Biochemist: The target is a DsrH-like protein from Acinetobacter, possibly just one domain of it. Its site combines a helical surface with neighbouring strands and loops, and the binder is a nanobody.

The target sequence is MNRTLYLVQCCSSSTQNILAKLKQIYSDHDHVVFLGESVATLNQADLAPFSQRYCLETEQVLLNPDLVSTLTLLNYAQFADLVLQFERCISLK

The starting nanobody is QWQLVESGGGLVQAGGSLRLSCTASGFSISSYHMGWYRQTAGNEREWVAFISIFGITAYADSVKGRFTISRDNAKNTVYLQMNSLKPEDTAVYYCAARGSSEDDSGMYWGQGTPVTVSS

How should I read the comparisons?

Structural biologist: The structures are computed, as is every verdict on whether a change strengthens, weakens or maintains binding; nothing is measured. Each mutant is made from the best design so far, the baseline, and compared with it. Numbering runs sequentially along each chain, without an antibody scheme.

Biochemist: What does F50L do, in the nanobody's CDR2?

Structural biologist: It is predicted to destabilize the complex. F50 rests against target F79, A80, V83 and L84, a hydrophobic patch on a helix. With leucine there is no reliable binding pose, so its contacts are unknown. Leucine is hydrophobic too, but may be unable to cover the patch as a broad, flat ring does.

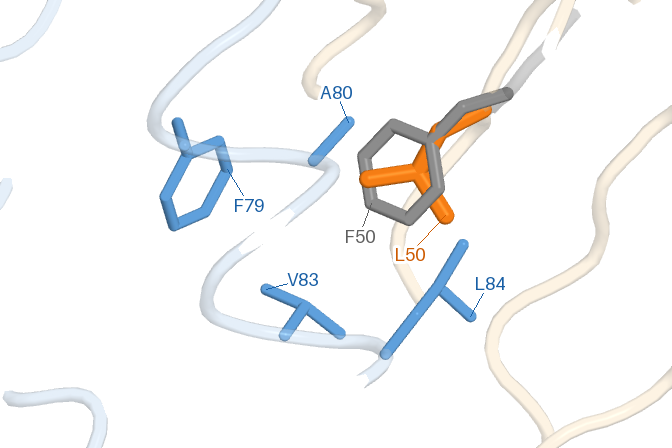
F50L is shown with the old side chain in gray, the new one in orange, and target F79, A80, V83 and L84 in blue. Throughout, dashed lines are the polar contacts of just the one model drawn; the description keeps to bonds found in a majority of the models.

Biochemist: And H33M, in CDR1?

Structural biologist: The prediction is a less stable complex. H33 lies against target V83, while the methionine mutant cannot be placed with confidence. Methionine might seem a natural partner for valine, but the compact, partly polar histidine ring may fit this position better than a flexible chain.

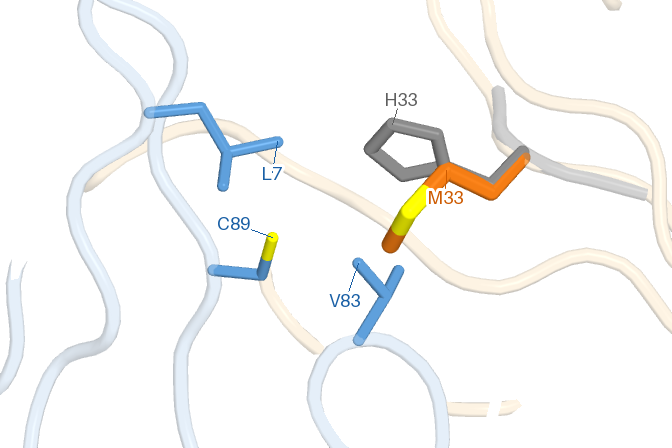
H33M is shown with target L7, V83 and C89.

Biochemist: How does S101I fare in CDR3?

Structural biologist: It is also expected to destabilize the complex. S101 only grazes target C89 and I90, and the mutant's pose is uncertain, so the contacts do not explain the result. A bulky, branched side chain could disturb the shape of the loop.

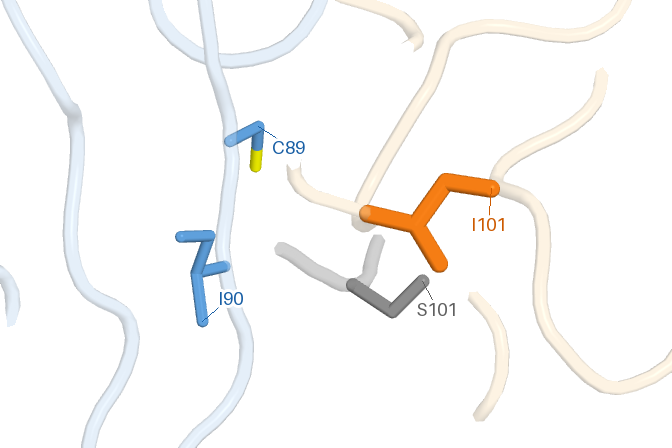
S101I appears beside target C89 and I90.

Biochemist: What about F50K/R98T/S105Q, spanning CDR2 and CDR3?

Structural biologist: Together they are predicted to destabilize the complex. In the baseline, F50 covers the helical patch and S105 touches target R88. The nanobody's R98 hydrogen-bonds to the backbone of target V83, L84 and F86 and leans on C89. No dependable pose emerges for the mutant. Lysine would bring charge to a hydrophobic surface, and threonine lacks arginine's reach, but the blame cannot be assigned to one change.

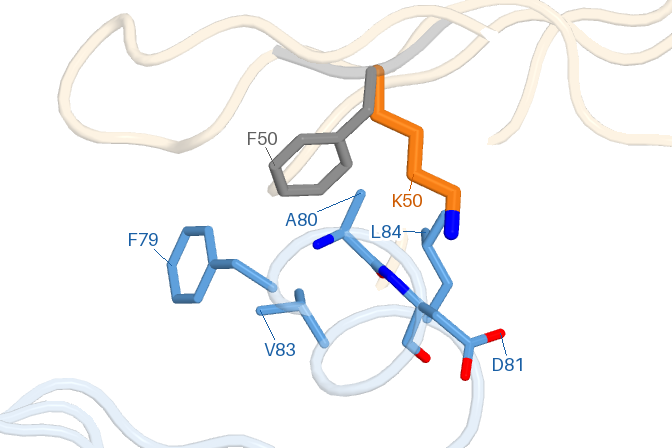
The F50K change is drawn with target F79, A80, D81, V83 and L84.

Biochemist: What happens with I56L, in CDR2?

Structural biologist: Predicted stability falls. I56 sits against the aromatic target residues Y76 and F79, and where leucine would sit is unresolved. The two side chains are the same size but branch at different carbons, which suggests that shape matters here beyond hydrophobicity.

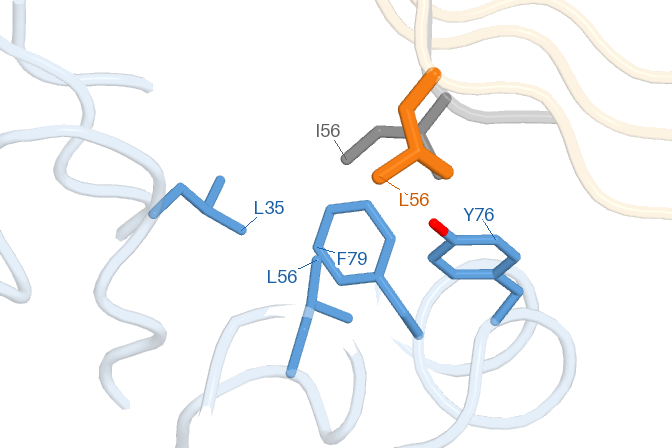
I56L is shown among target L35, L56, Y76 and F79.

Biochemist: And S100A, in CDR3?

Structural biologist: That change is computed to destabilize the complex. S100 forms a backbone-to-backbone hydrogen bond with target S91. Alanine could in principle keep that bond, yet the mutant has no convincing pose. Perhaps a polar side chain helps hold this stretch of loop against the target strand.

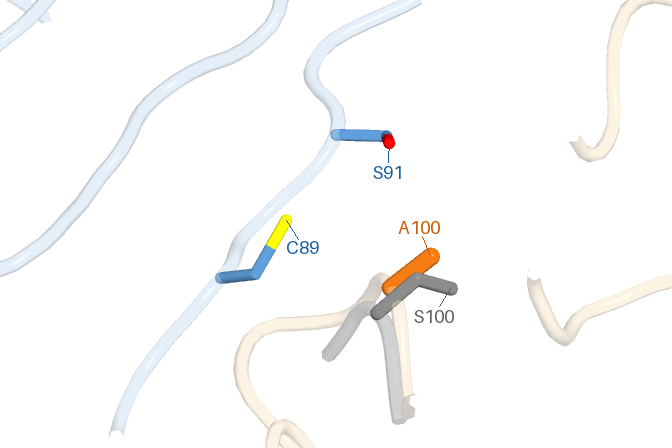
S100A is drawn with target C89 and S91.

Biochemist: Further along that loop, what does S105I do?

Structural biologist: The modelled complex is destabilized, so the starting design remains the baseline. S105 contacts target R88, but the isoleucine mutant's placement is unclear. A plausible reading is that the charged arginine is a poor neighbour for a branched hydrocarbon with no hydrogen-bonding group.

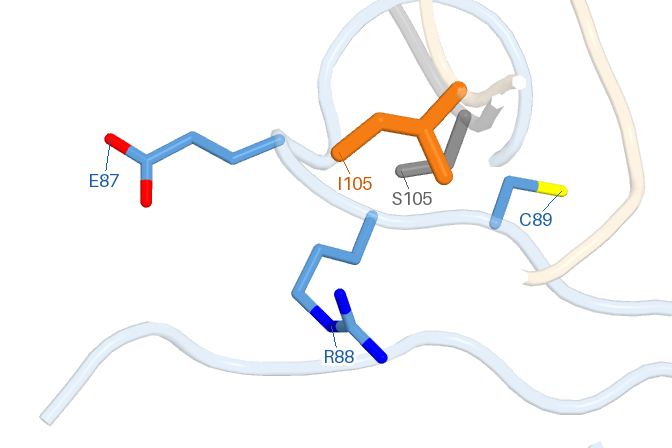
S105I appears with target E87, R88 and C89.

Biochemist: How does F50I/I56L/T57D compare, all within CDR2?

Structural biologist: The combination is predicted to destabilize the complex. It alters F50 and I56, which together cover target Y76, F79, A80, V83 and L84, along with T57, which only brushes Y76. The mutant gives no trustworthy pose. I56L is already unfavorable alone, and losing the ring at position 50 may add to that, but the separate effects of F50I and T57D are unknown.

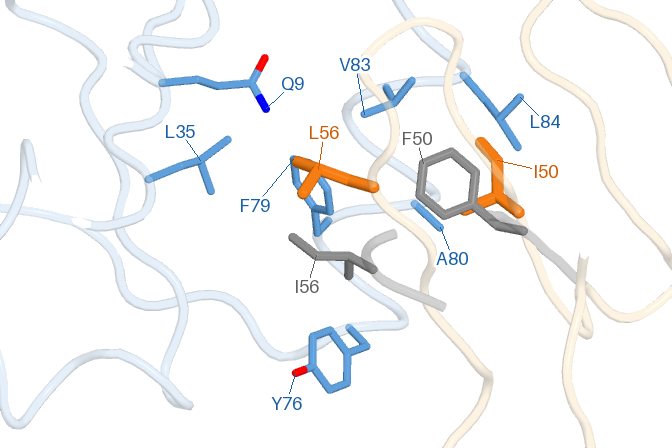
F50I and I56L are shown with target residues including Y76, F79, A80, V83 and L84.

Biochemist: What about S100D?

Structural biologist: It is predicted to stabilize the complex, and this mutant becomes the baseline. D100 keeps the main-chain hydrogen bond with target S91, adds a side-chain hydrogen bond to the same residue, and packs against C89. Taken with the alanine result, this suggests that a small polar group able to accept hydrogen bonds suits this part of the strand.

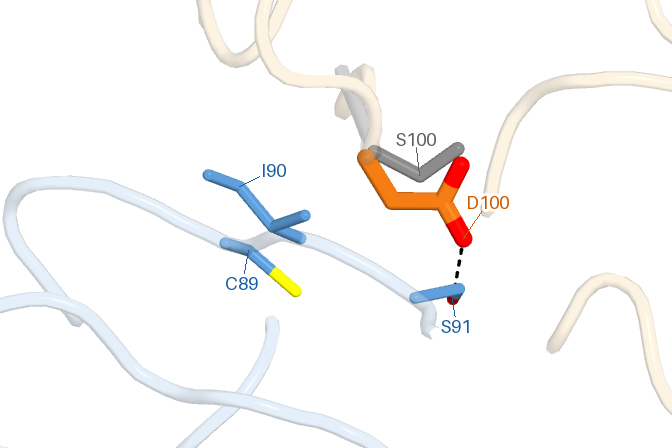
S100D is shown beside target C89, I90 and S91.

Biochemist: And R98F, also in CDR3?

Structural biologist: A large destabilization is predicted. In this baseline, R98 hydrogen-bonds to the backbone of target V83 and F86 and also rests on V83. The mutant cannot be positioned reliably. Arginine can donate hydrogen bonds to backbone carbonyls, whereas a phenyl ring cannot, which probably accounts for the loss.

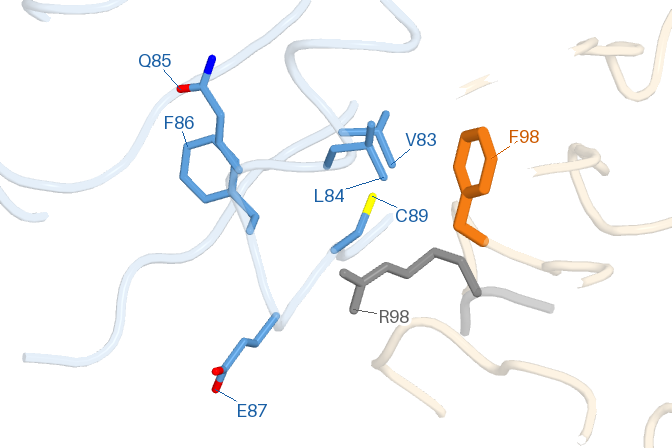
R98F is drawn with target V83, L84, Q85, F86, E87 and C89.

Biochemist: What does S52A do in CDR2?

Structural biologist: The change is expected to stabilize the complex, and it is carried forward with S100D. Serine and alanine alike make only glancing contact with target F79. Elsewhere, the nanobody's F54 gains contact with target F79 and loses L7, while its I56 loses F79. D100 trades its side-chain hydrogen bond to target S91 for packing. These mixed shifts do not clearly explain the gain, though a methyl group may suit the hydrophobic surroundings better than a hydroxyl.

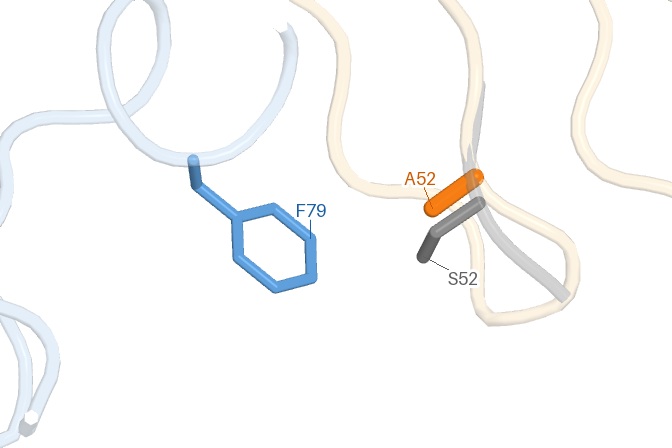
S52A appears next to target F79.

Biochemist: How does F54W/D103E/S105D fare, across CDR2 and CDR3?

Structural biologist: This mutant is predicted to stabilize the complex further, so all three changes join the baseline. Where S105 simply touches target R88, D105 forms a salt bridge with it, hydrogen-bonds to the backbone of C89, and packs along R88, C89 and I90. W54 meets the same target residues as F54, namely Q9, L35 and F79, with a larger ring, and the nanobody's I56 regains target F79. Neither D103 nor E103 has a lasting contact with the target. The new bonds make D105 an appealing explanation, but no mutant isolates it.

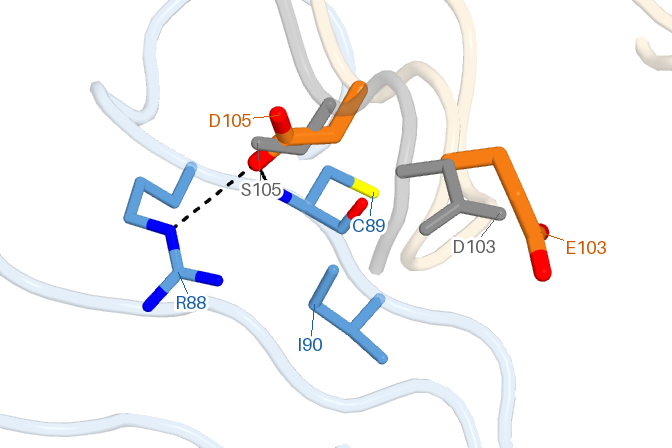
S105D and D103E are shown with target R88, C89 and I90.

Biochemist: What about F50Y/E102M/M107E, in the same two loops?

Structural biologist: These changes are predicted to destabilize the complex severely. In the baseline, E102 forms a salt bridge with target K21 and touches I90, M107 lies against target L84, and F50 covers the helical patch. The mutant's binding geometry is unresolved. Methionine cannot keep the salt bridge, glutamate would put charge beside a leucine, and tyrosine would bring a hydroxyl to the patch. Any of these could contribute.

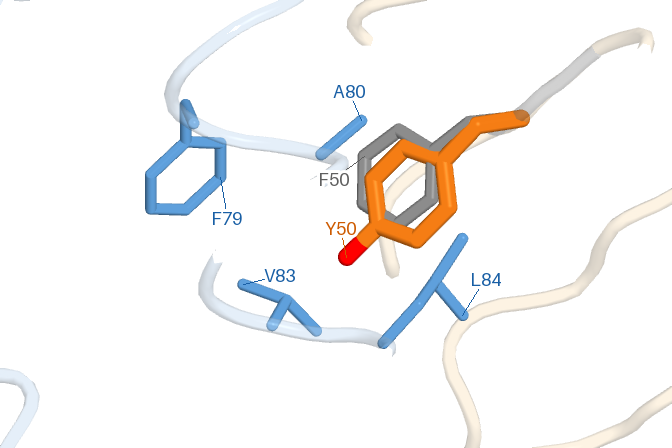
The F50Y change is drawn with target F79, A80, V83 and L84.

Biochemist: And W54T?

Structural biologist: The computed complex is much less stable. W54 spans target Q9, L35 and F79, whereas threonine hardly reaches Q9 and loses the other two. The nanobody's D100 exchanges packing on target S91 for additional hydrogen bonding, evidently without making up the difference. Position 54 seems to need a large side chain to bridge the target's strand and helix.

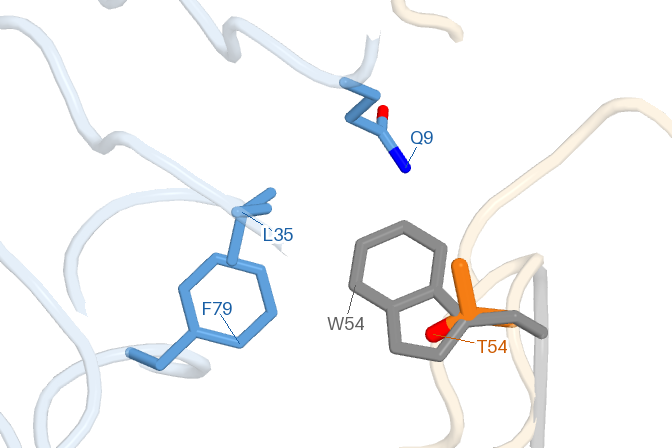
W54T is shown with target Q9, L35 and F79.

Biochemist: What happens with G99D, in CDR3?

Structural biologist: It is predicted to destabilize the complex strongly. G99 makes only marginal contact with target C89, and the mutant has no credible pose, so contacts offer little explanation. Glycine may allow a backbone turn or a close approach that aspartate cannot manage.

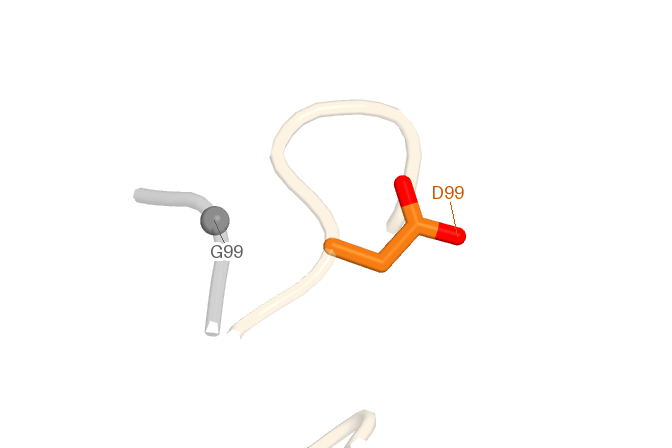
The nanobody's G99D change is shown in close-up.

Biochemist: How does F50A compare?

Structural biologist: Predicted stability drops sharply. A methyl group replaces the ring that lies across target F79, A80, V83 and L84. The mutant's arrangement is too uncertain to describe, but so small a side chain would probably leave a gap over the helix.

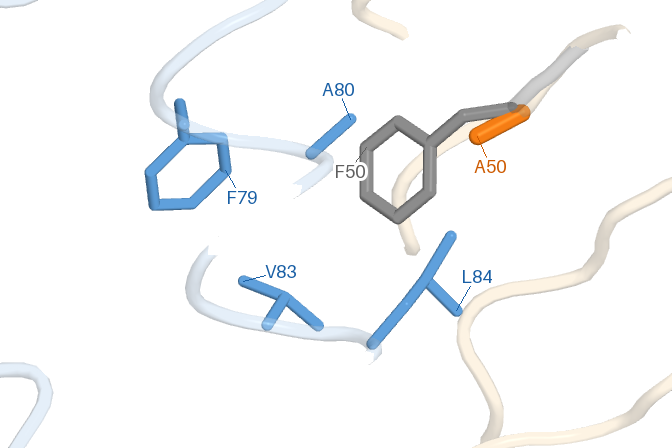
F50A appears with target F79, A80, V83 and L84.

Biochemist: What does R98Y do?

Structural biologist: It is expected to destabilize the complex greatly. Here R98 packs against target V83 and C89 while hydrogen-bonding to the backbone of V83 and F86. Tyrosine yields no reliable pose. Its hydroxyl can donate a hydrogen bond, but on a rigid ring it is unlikely to reproduce the spread of donors at arginine's tip.

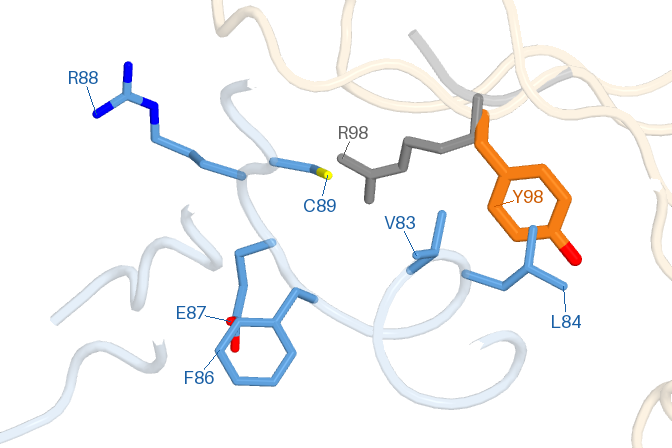
R98Y is shown with target V83, L84, F86, E87, R88 and C89.

Biochemist: And R98L?

Structural biologist: Again the prediction is a heavily destabilized complex, with no clear placement of the nanobody. Leucine might mimic part of arginine's hydrocarbon stem, but its side chain cannot bond to the backbone of target V83 and F86. Together with phenylalanine and tyrosine, it suggests that packing is no substitute for arginine's reach and hydrogen bonding.

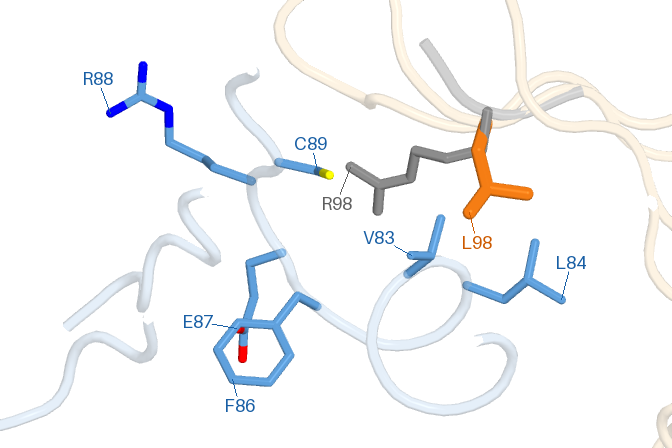
R98L is drawn among target V83, L84, F86, E87, R88 and C89.

Biochemist: What about F50Y on its own?

Structural biologist: Even alone, it is predicted to destabilize the complex severely. The ring that meets target F79, A80, V83 and L84 gains only a hydroxyl, yet the pose becomes uncertain. There may be no room or bonding partner for that group. This change could therefore be enough to explain F50Y/E102M/M107E, leaving the effects of the other two open.

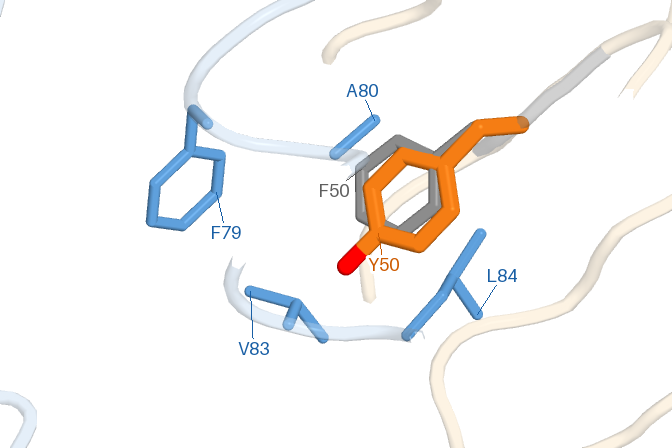
F50Y is shown beside target F79, A80, V83 and L84.

Biochemist: Which design comes out best overall?

Structural biologist: The one carrying S52A/F54W/S100D/D103E/S105D. It is predicted to form a far more stable complex than the starting nanobody, and its interface is modelled with confidence.

Its sequence is QWQLVESGGGLVQAGGSLRLSCTASGFSISSYHMGWYRQTAGNEREWVAFIAIWGITAYADSVKGRFTISRDNAKNTVYLQMNSLKPEDTAVYYCAARGDSEEDDGMYWGQGTPVTVSS

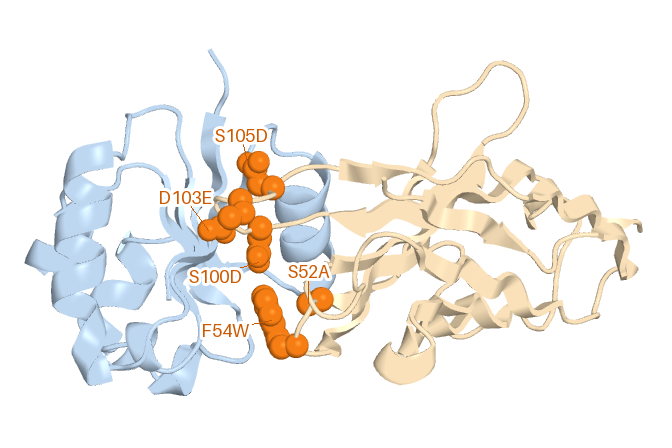
The whole final complex is shown with the target in pale blue, the nanobody in pale orange, and the side chains that differ from the start as orange spheres.

Biochemist: So what does this target want from a binder?

Structural biologist: On the helical side, the predictions favor closely fitted hydrophobic side chains. That means phenylalanine at binder position 50 over target F79, A80, V83 and L84, a large aromatic at 54 against Q9, L35 and F79, and isoleucine at 56 against Y76 and F79. Alanine is preferred to serine at 52, and histidine to methionine at 33. The nanobody's Y37, W47, A58 and M107 complete this surface, though none is varied alone.

Along the adjoining loop and strand, they favor a polar CDR3. Arginine at 98 reaches the backbone of target V83 and F86, and aspartate at 100 lies against C89 and S91. The binder's E102 and D105 pair with target K21 and R88 respectively, although their individual worth is less certain.

The predictions argue against smaller side chains or an added hydroxyl at binder position 50, threonine at 54, and leucine at 56. In CDR3, they disfavor aromatic residues or leucine at 98, aspartate in place of G99, alanine at 100, and isoleucine at 101 or 105.